Student: The target is a bacterial antibiotic biosynthesis monooxygenase: MTGRRPVLAGLALAMLGGPAFAKEIGRVEELFPTYGLIGKMKAKPGMGPALVKILTAGAGEMPGCMAYLVAHEAKDPDAIWITELWDSKESHAASLKLPSVQEAIAKGRPMIAGFELSVETVPVIDTARN

The starting nanobody, numbered sequentially like the target, is: QLQLQESGPGLVKPSETLSLTCTVSGGEFLSENIFLSWIRQPPGKGLEWIGHIDYDGSTYYNPSLKNRVTISVDTSKNQFSLKLSSVTAADTAVYYCARNELGGAFLESRGQGTLVTVSS

Modelled complex:
């Protein structure tokens, strides 16, 4: 399960309770994410597409990951935005030890120029979906 | 818990070399998923990335700094350093050290910052 909140229950649950109410119900349904990260890194010139390919290949099954979104900045393919949602901070920390993640880090690190933004977030209900 | 602390002179004369040291404590200093970085913020301006060093000693520096940057590590002291040569008033800024742990996105731990003024 990708951690998507059920539409049928999510509307009423979102309006009623936030995290505490979601926890009471979560023994029956998917849990709401409790931990998020938004980052922007810069690839070395011309390496953005290759770095994105490595980052997305390393994002195989990661227990507790509820969203992993990688994007090029629209006017700069070497500027890379990453948005992650996790069921817990502990699940994110555990993912750093996964062989697939470690392999992606080893392949990607020579391509990284810098780190421009790093923000830990506390996810809130998103009722506006595409 | 992981802490980063900048140290070094707060005043540097024009044309001289700015030299700062960052000490990392309370956590892993460096590994294959960690980059050690320097960042600065000139007065009234945004953050500017200076450069980084990874665990194998590889460095990458902001091209806008015209190869004036040297970043080095001392693993025996859990320290890494910045040298910025030939400074001018434009190099006056709050300087931060940072540790970026990779995993997809990355998690940054940043020092409190130290003001370095370039002045006669």

The structures and binding effects here are model predictions, so experiments might show something different.

Does Leu102Pro + Ala105Gly improve complementarity at the interface?

Tutor: No, predicted binding worsens sharply. In the binder's CDR3, Leu102 rests against target Ile105, Ile112 and Phe115, while Ala105 touches target Leu37 and Glu84, hydrogen-bonding to the latter through its backbone. The variant has no reliable placement. Lost nonpolar surface or altered loop geometry could be responsible, and neither mutation is kept.

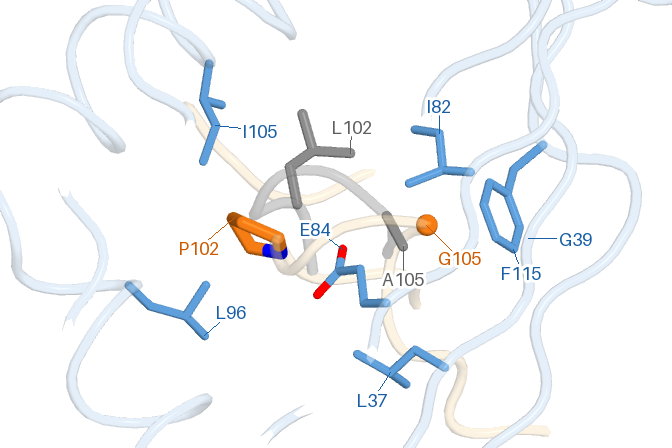
Leu102Pro + Ala105Gly near target Leu37, Glu84, Ile105 and Phe115, with old side chains gray, new ones orange and target residues blue. The close-ups each come from a single predicted structure, whose polar contacts are dashed; the description keeps to bonds found in a majority of the models.

Student: Is binding gained or reduced with Ser31Gln + Asn100His?

Tutor: Gained, in the prediction, and this becomes the working design. CDR1 position 31 gives up a faint contact with target Arg109, while CDR3 position 100 stays against target Phe115. Binder Asp56 gains a salt bridge to Arg109, but binder Glu32 and His52 lose hydrogen bonds. The salt bridge may help, though neither mutation can be credited alone.

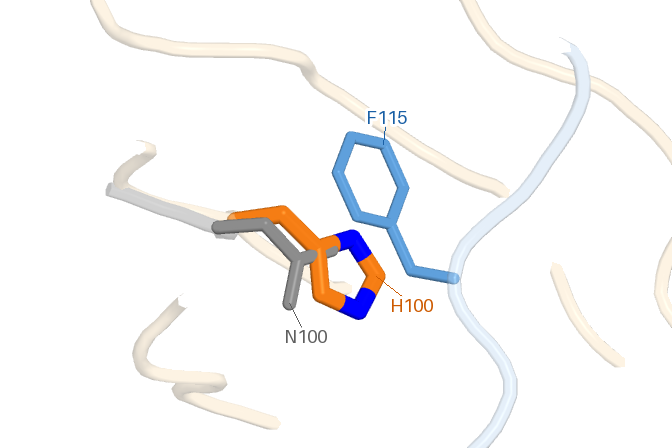
Asn100His beside target Phe115.

Student: Would the Phe106Leu variant bind more weakly than the working design, or more strongly?

Tutor: Much more weakly, the model suggests. This CDR3 ring lies against target Lys40, Met41, Phe115, Leu117 and Ser118. Leucine keeps the backbone hydrogen bond to Ser118 and reaches target Gly39, but leaves Lys40, Met41 and Leu117. Its branched shape may suit these strands poorly.

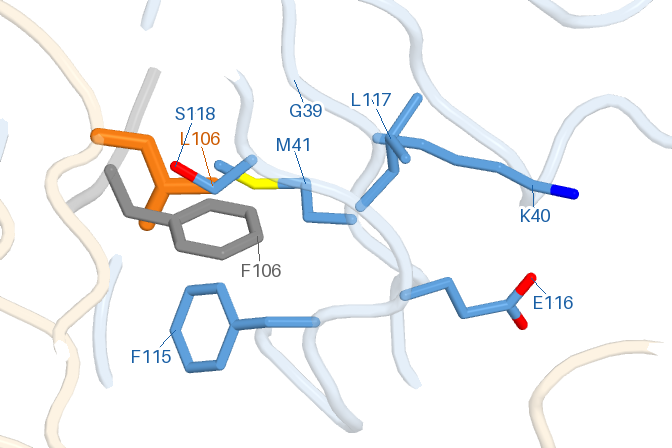
Phe106Leu among target Gly39, Met41, Phe115 and Ser118.

Student: How does Tyr55Asn + Phe106Ile change affinity?

Tutor: It is predicted to lower it greatly. The pair removes the CDR2 ring lying against target Arg109 and the CDR3 ring beside target Met41 and Phe115. No dependable bound structure emerges, so the new contacts are unknown and the blame cannot be divided.

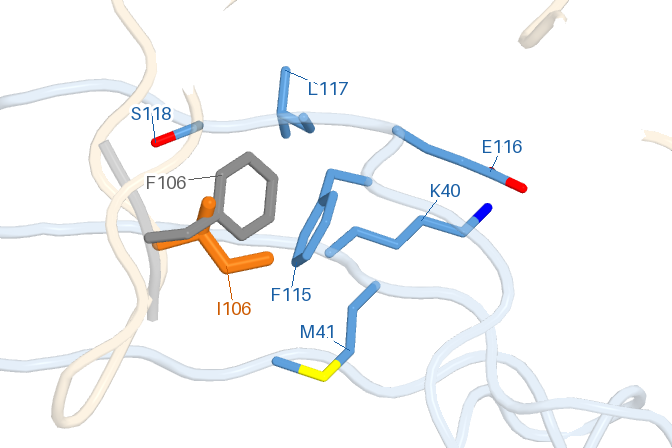
Phe106Ile near target Met41, Phe115 and Leu117.

Student: Which direction does affinity move with Phe106Gly?

Tutor: Upward, as computed, so glycine joins the working design. The ring's contacts vanish, but the backbone hydrogen bond to target Ser118 survives. Binder His52 regains its bond to the backbone of target Ala113, and binder Leu102 trades target Ile112 for Arg109. Since leucine fares badly, smaller is not simply better. Glycine may allow a backbone shape that seats the loop more comfortably.

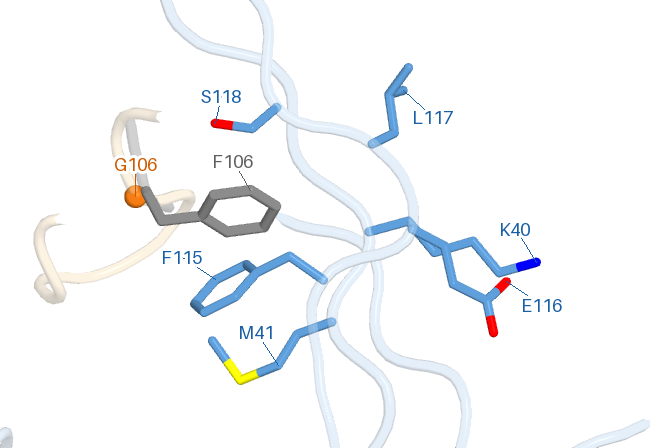
Phe106Gly near target Met41, Phe115 and Ser118.

Student: Does Phe35Trp improve the fit with the target?

Tutor: No, modelled binding worsens. Phenylalanine at this CDR1 position touches target Arg109 and Ile112, whereas tryptophan meets target Ile112 and Phe115. Binder His52 also stops resting on target Ala113, suggesting that the larger ring disturbs its neighbours.

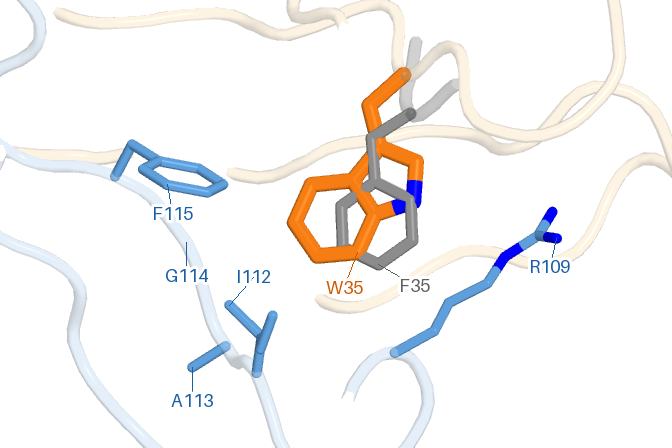
Phe35Trp beside target Arg109, Ile112, Ala113 and Phe115.

Student: Is binding gained or reduced with Leu102Val?

Tutor: Greatly reduced, according to the prediction. Valine still meets target Ile105 and Phe115 but no longer reaches target Arg109. Both side chains are hydrophobic, so leucine's extra length probably matters, and valine's branching near the backbone may also constrain CDR3.

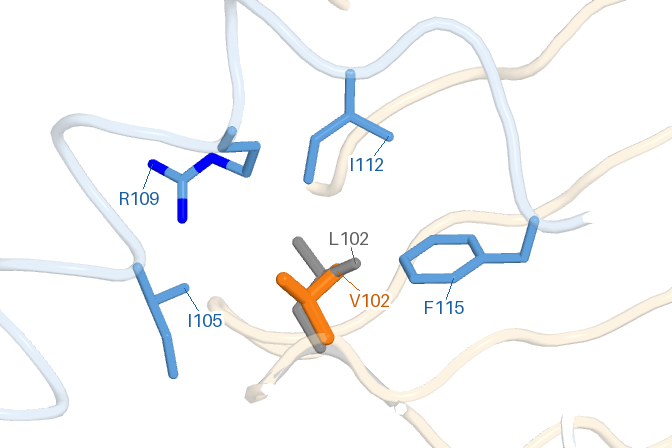
Leu102Val among target Ile105, Arg109 and Phe115.

Student: Would Phe35Trp + His100Phe make a weaker binder than the working design, or a stronger one?

Tutor: A weaker one is expected. Both new rings touch target Phe115, but binder His52 loses its hold on target Ala113, and binder Glu108 loses its backbone hydrogen bond to target Ser118. Extra bulk may displace these polar contacts. Phe35Trp is already unfavorable alone, so the effect of His100Phe remains unclear.

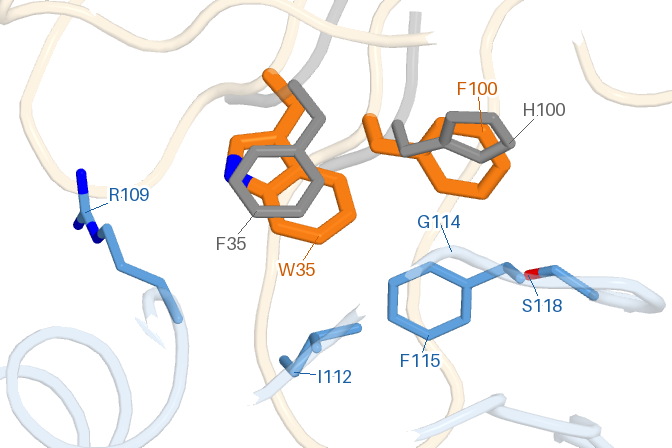
Phe35Trp + His100Phe near target Ile112, Phe115 and Ser118.

Student: How does Glu101Asn + Gly104Val change affinity?

Tutor: It lowers predicted affinity steeply. In CDR3, Glu101 leans on target Leu96, and Gly104 brushes target residues including Tyr68, Ile82 and Glu84. The variant cannot be placed with confidence. Valine might crowd that enclosed spot, but losing the glutamate could matter too.

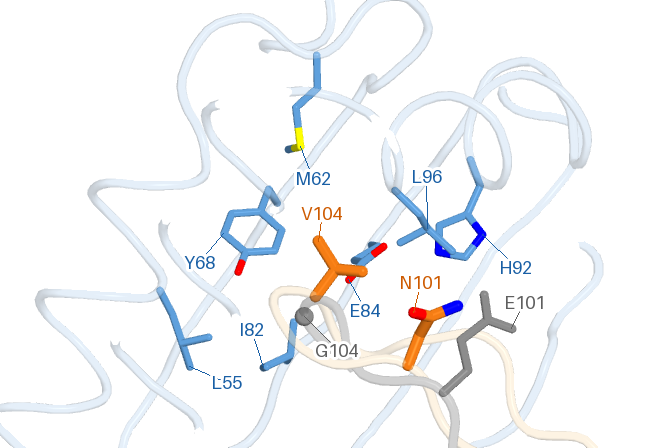
Glu101Asn + Gly104Val near target Tyr68, Ile82, Glu84 and Leu96.

Student: Which way does affinity move with Ala105Pro?

Tutor: Far downward, in the model. Binder Ala105 fits against target Ile82 and Glu84, with a backbone hydrogen bond to Glu84. Proline lacks an amide hydrogen and restricts the backbone, which could disrupt this arrangement, though there is no trustworthy complex to inspect.

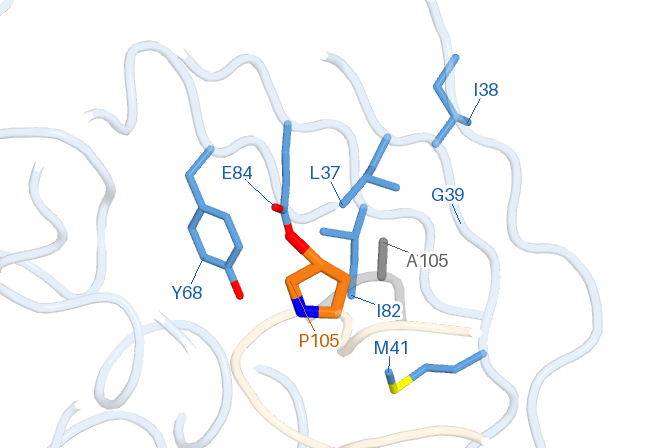
Ala105Pro beside target Leu37, Ile82 and Glu84.

Student: Does Tyr60Met improve complementarity?

Tutor: No, computed binding becomes much worse. Methionine at this CDR2 position touches target Lys44 and Ala113 just as tyrosine does, while binder framework residue Trp49 loses contact with Ala113. A flat ring may support this patch better, but the contacts hardly explain so large a drop.

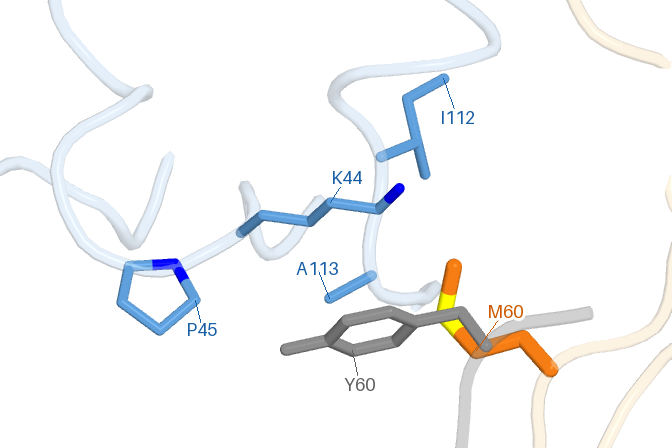
Tyr60Met beside target Lys44 and Ala113.

Student: Is binding gained or reduced with Tyr60Ile + Gly106Met?

Tutor: Predicted binding is heavily reduced. The pair takes away the ring against target Lys44 and Ala113 and adds a long side chain where the binder's backbone bonds to target Ser118. Either could hurt, and the bound arrangement is too uncertain to say which.

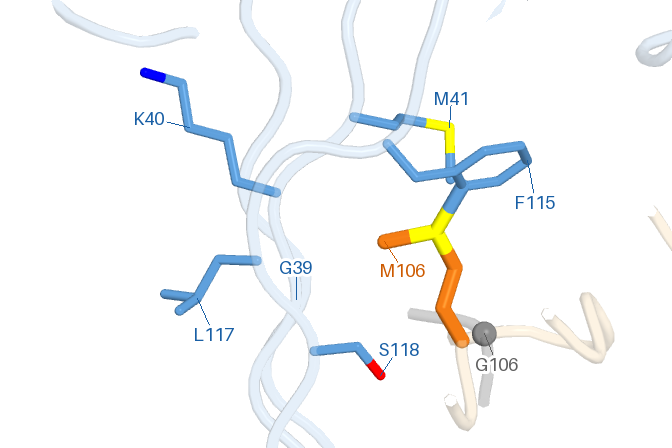
Gly106Met near target Met41, Phe115 and Ser118.

Student: Would the Ile34Tyr variant bind more weakly or more strongly?

Tutor: More strongly, by prediction, and it becomes the working design. Isoleucine at this CDR1 position makes no lasting target contact, and tyrosine only grazes target Leu96 and Arg109. However, hydrogen bonds appear from binder Asn33 to target Gln102 and from binder Glu101 to target His92. The benefit may therefore be indirect, through the positioning of CDR1 and CDR3.

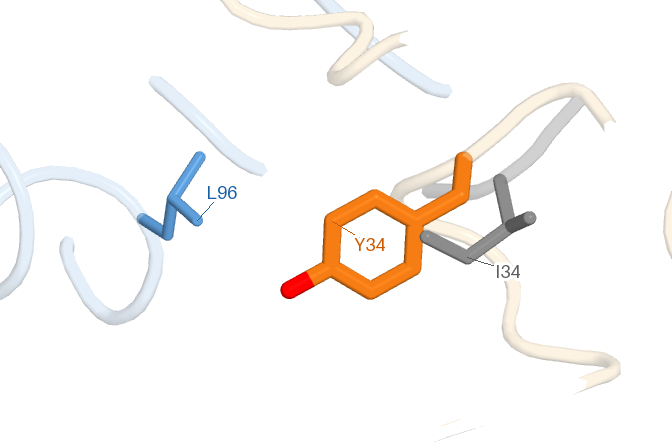
Ile34Tyr beside target Leu96.

Student: How does Ala105Phe change affinity?

Tutor: It is expected to lower it greatly. The binder's small alanine nestles among target Leu37, Ile82 and Glu84, and with phenylalanine the model finds no convincing binding mode. The ring probably needs more room than these strands allow.

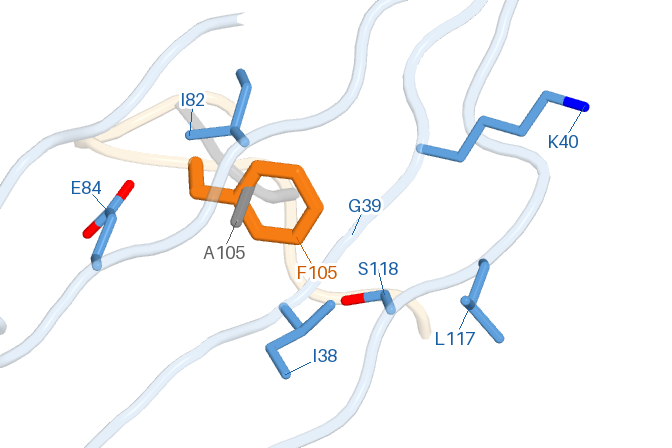
Ala105Phe near target Gly39, Ile82 and Glu84.

Student: Which direction does affinity move with Glu32Pro + Tyr34Ile?

Tutor: Downward, as modelled. Proline in CDR1 loses the backbone hydrogen bond to target Arg109, and isoleucine has no persistent target contact. The bonds to target Gln102 and His92 disappear, as does binder Glu101's contact with target Leu96. That fits a supporting role for binder Tyr34, although proline may contribute to the loss.

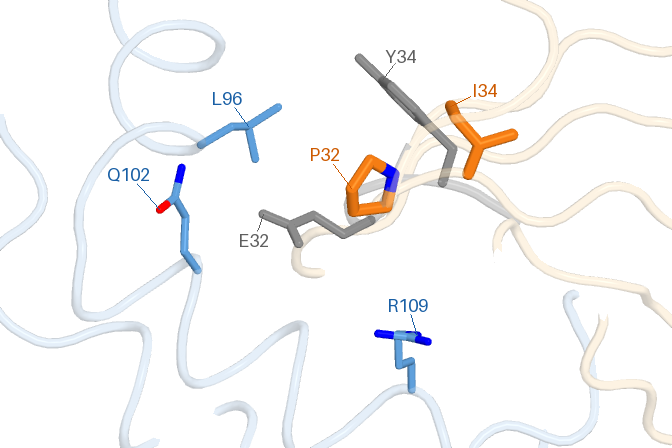
Glu32Pro + Tyr34Ile near target Leu96, Gln102 and Arg109.

Student: Does Glu32Asp + Leu107Val improve the fit at the interface?

Tutor: No, predicted binding worsens. Aspartate preserves the backbone bond to target Arg109. In CDR3, Leu107 spans target Leu37, His92 and Glu120, whereas valine reaches only Leu37. The hydrogen bonds to target Gln102 and His92 also go. Shorter reach is a plausible cause, but this round does not isolate it.

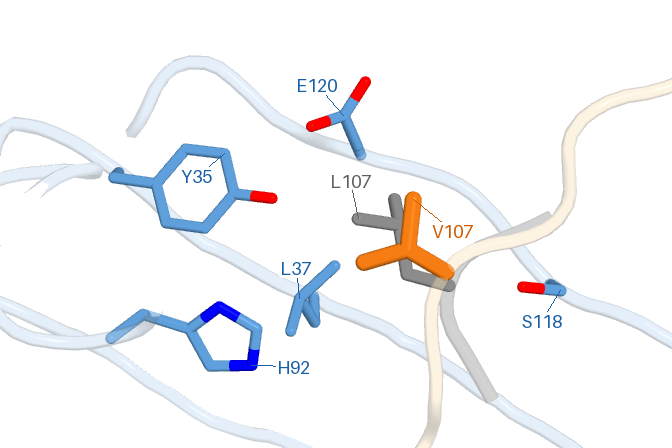
Leu107Val among target Leu37, His92 and Glu120.

Student: Is binding gained or reduced with Glu32Pro + Gly106Phe?

Tutor: Reduced, the model predicts. This time proline keeps the backbone bond to target Arg109, and phenylalanine recovers broad contact around target Met41, Phe115 and Leu117. Yet the bonds to target Gln102 and His92 vanish even with binder Tyr34 present. The added surface apparently fails to compensate, whichever mutation is responsible.

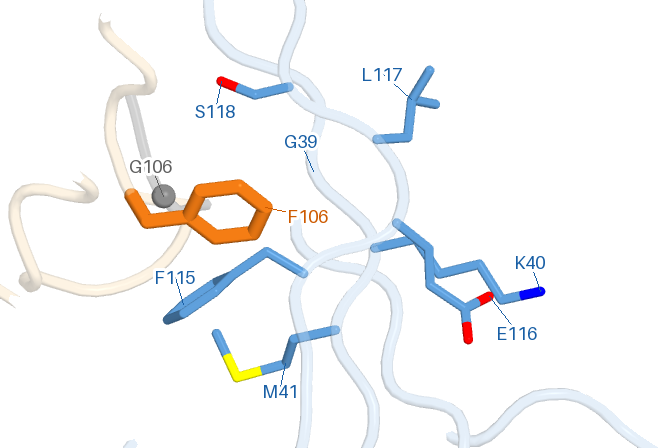
Gly106Phe among target Met41, Phe115, Leu117 and Ser118.

Student: Which design comes out best overall?

Tutor: The one carrying Ser31Gln + Ile34Tyr + Asn100His + Phe106Gly, which has a confidently modelled interface and is predicted to bind far better than the start: QLQLQESGPGLVKPSETLSLTCTVSGGEFLQENYFLSWIRQPPGKGLEWIGHIDYDGSTYYNPSLKNRVTISVDTSKNQFSLKLSSVTAADTAVYYCARHELGGAGLESRGQGTLVTVSS

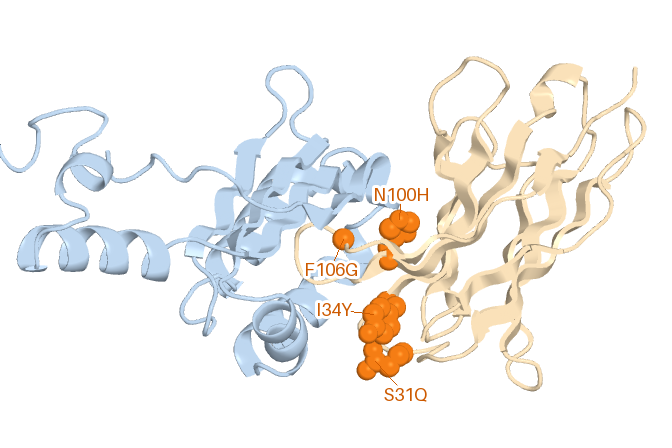
The final complex, with the target pale blue, the binder pale orange and side chains that differ from the start as orange spheres.

Student: What does this target want from a binder?

Tutor: The predictions favor a CDR3 that meets the target's strands with small residues and backbone hydrogen bonds: binder Ala105 to target Glu84, and binder Gly106, along with Glu108, to target Ser118. They favor leucine's reach at binder position 102, against target Ile105, Arg109 and Phe115. Binder His100, Gly104 and Leu107 also look worth keeping, though that evidence comes from paired mutations.

In the other loops, they favor aromatics of the appropriate size: binder Phe35 against target Ile112, binder Tyr60 against target Lys44 and Ala113, and binder Tyr34, which may support the hydrogen bonds to target Gln102 and His92. Binder Asp54 and Tyr55 offer target Arg109 a negative charge and a ring.

On the binder, they discourage proline or a bulky ring at 105, valine at 102, tryptophan at 35 and methionine at 60. At 106, glycine is preferred to phenylalanine despite touching less of the target, leucine does much worse than either, and isoleucine and methionine fare badly in the pairs that contain them.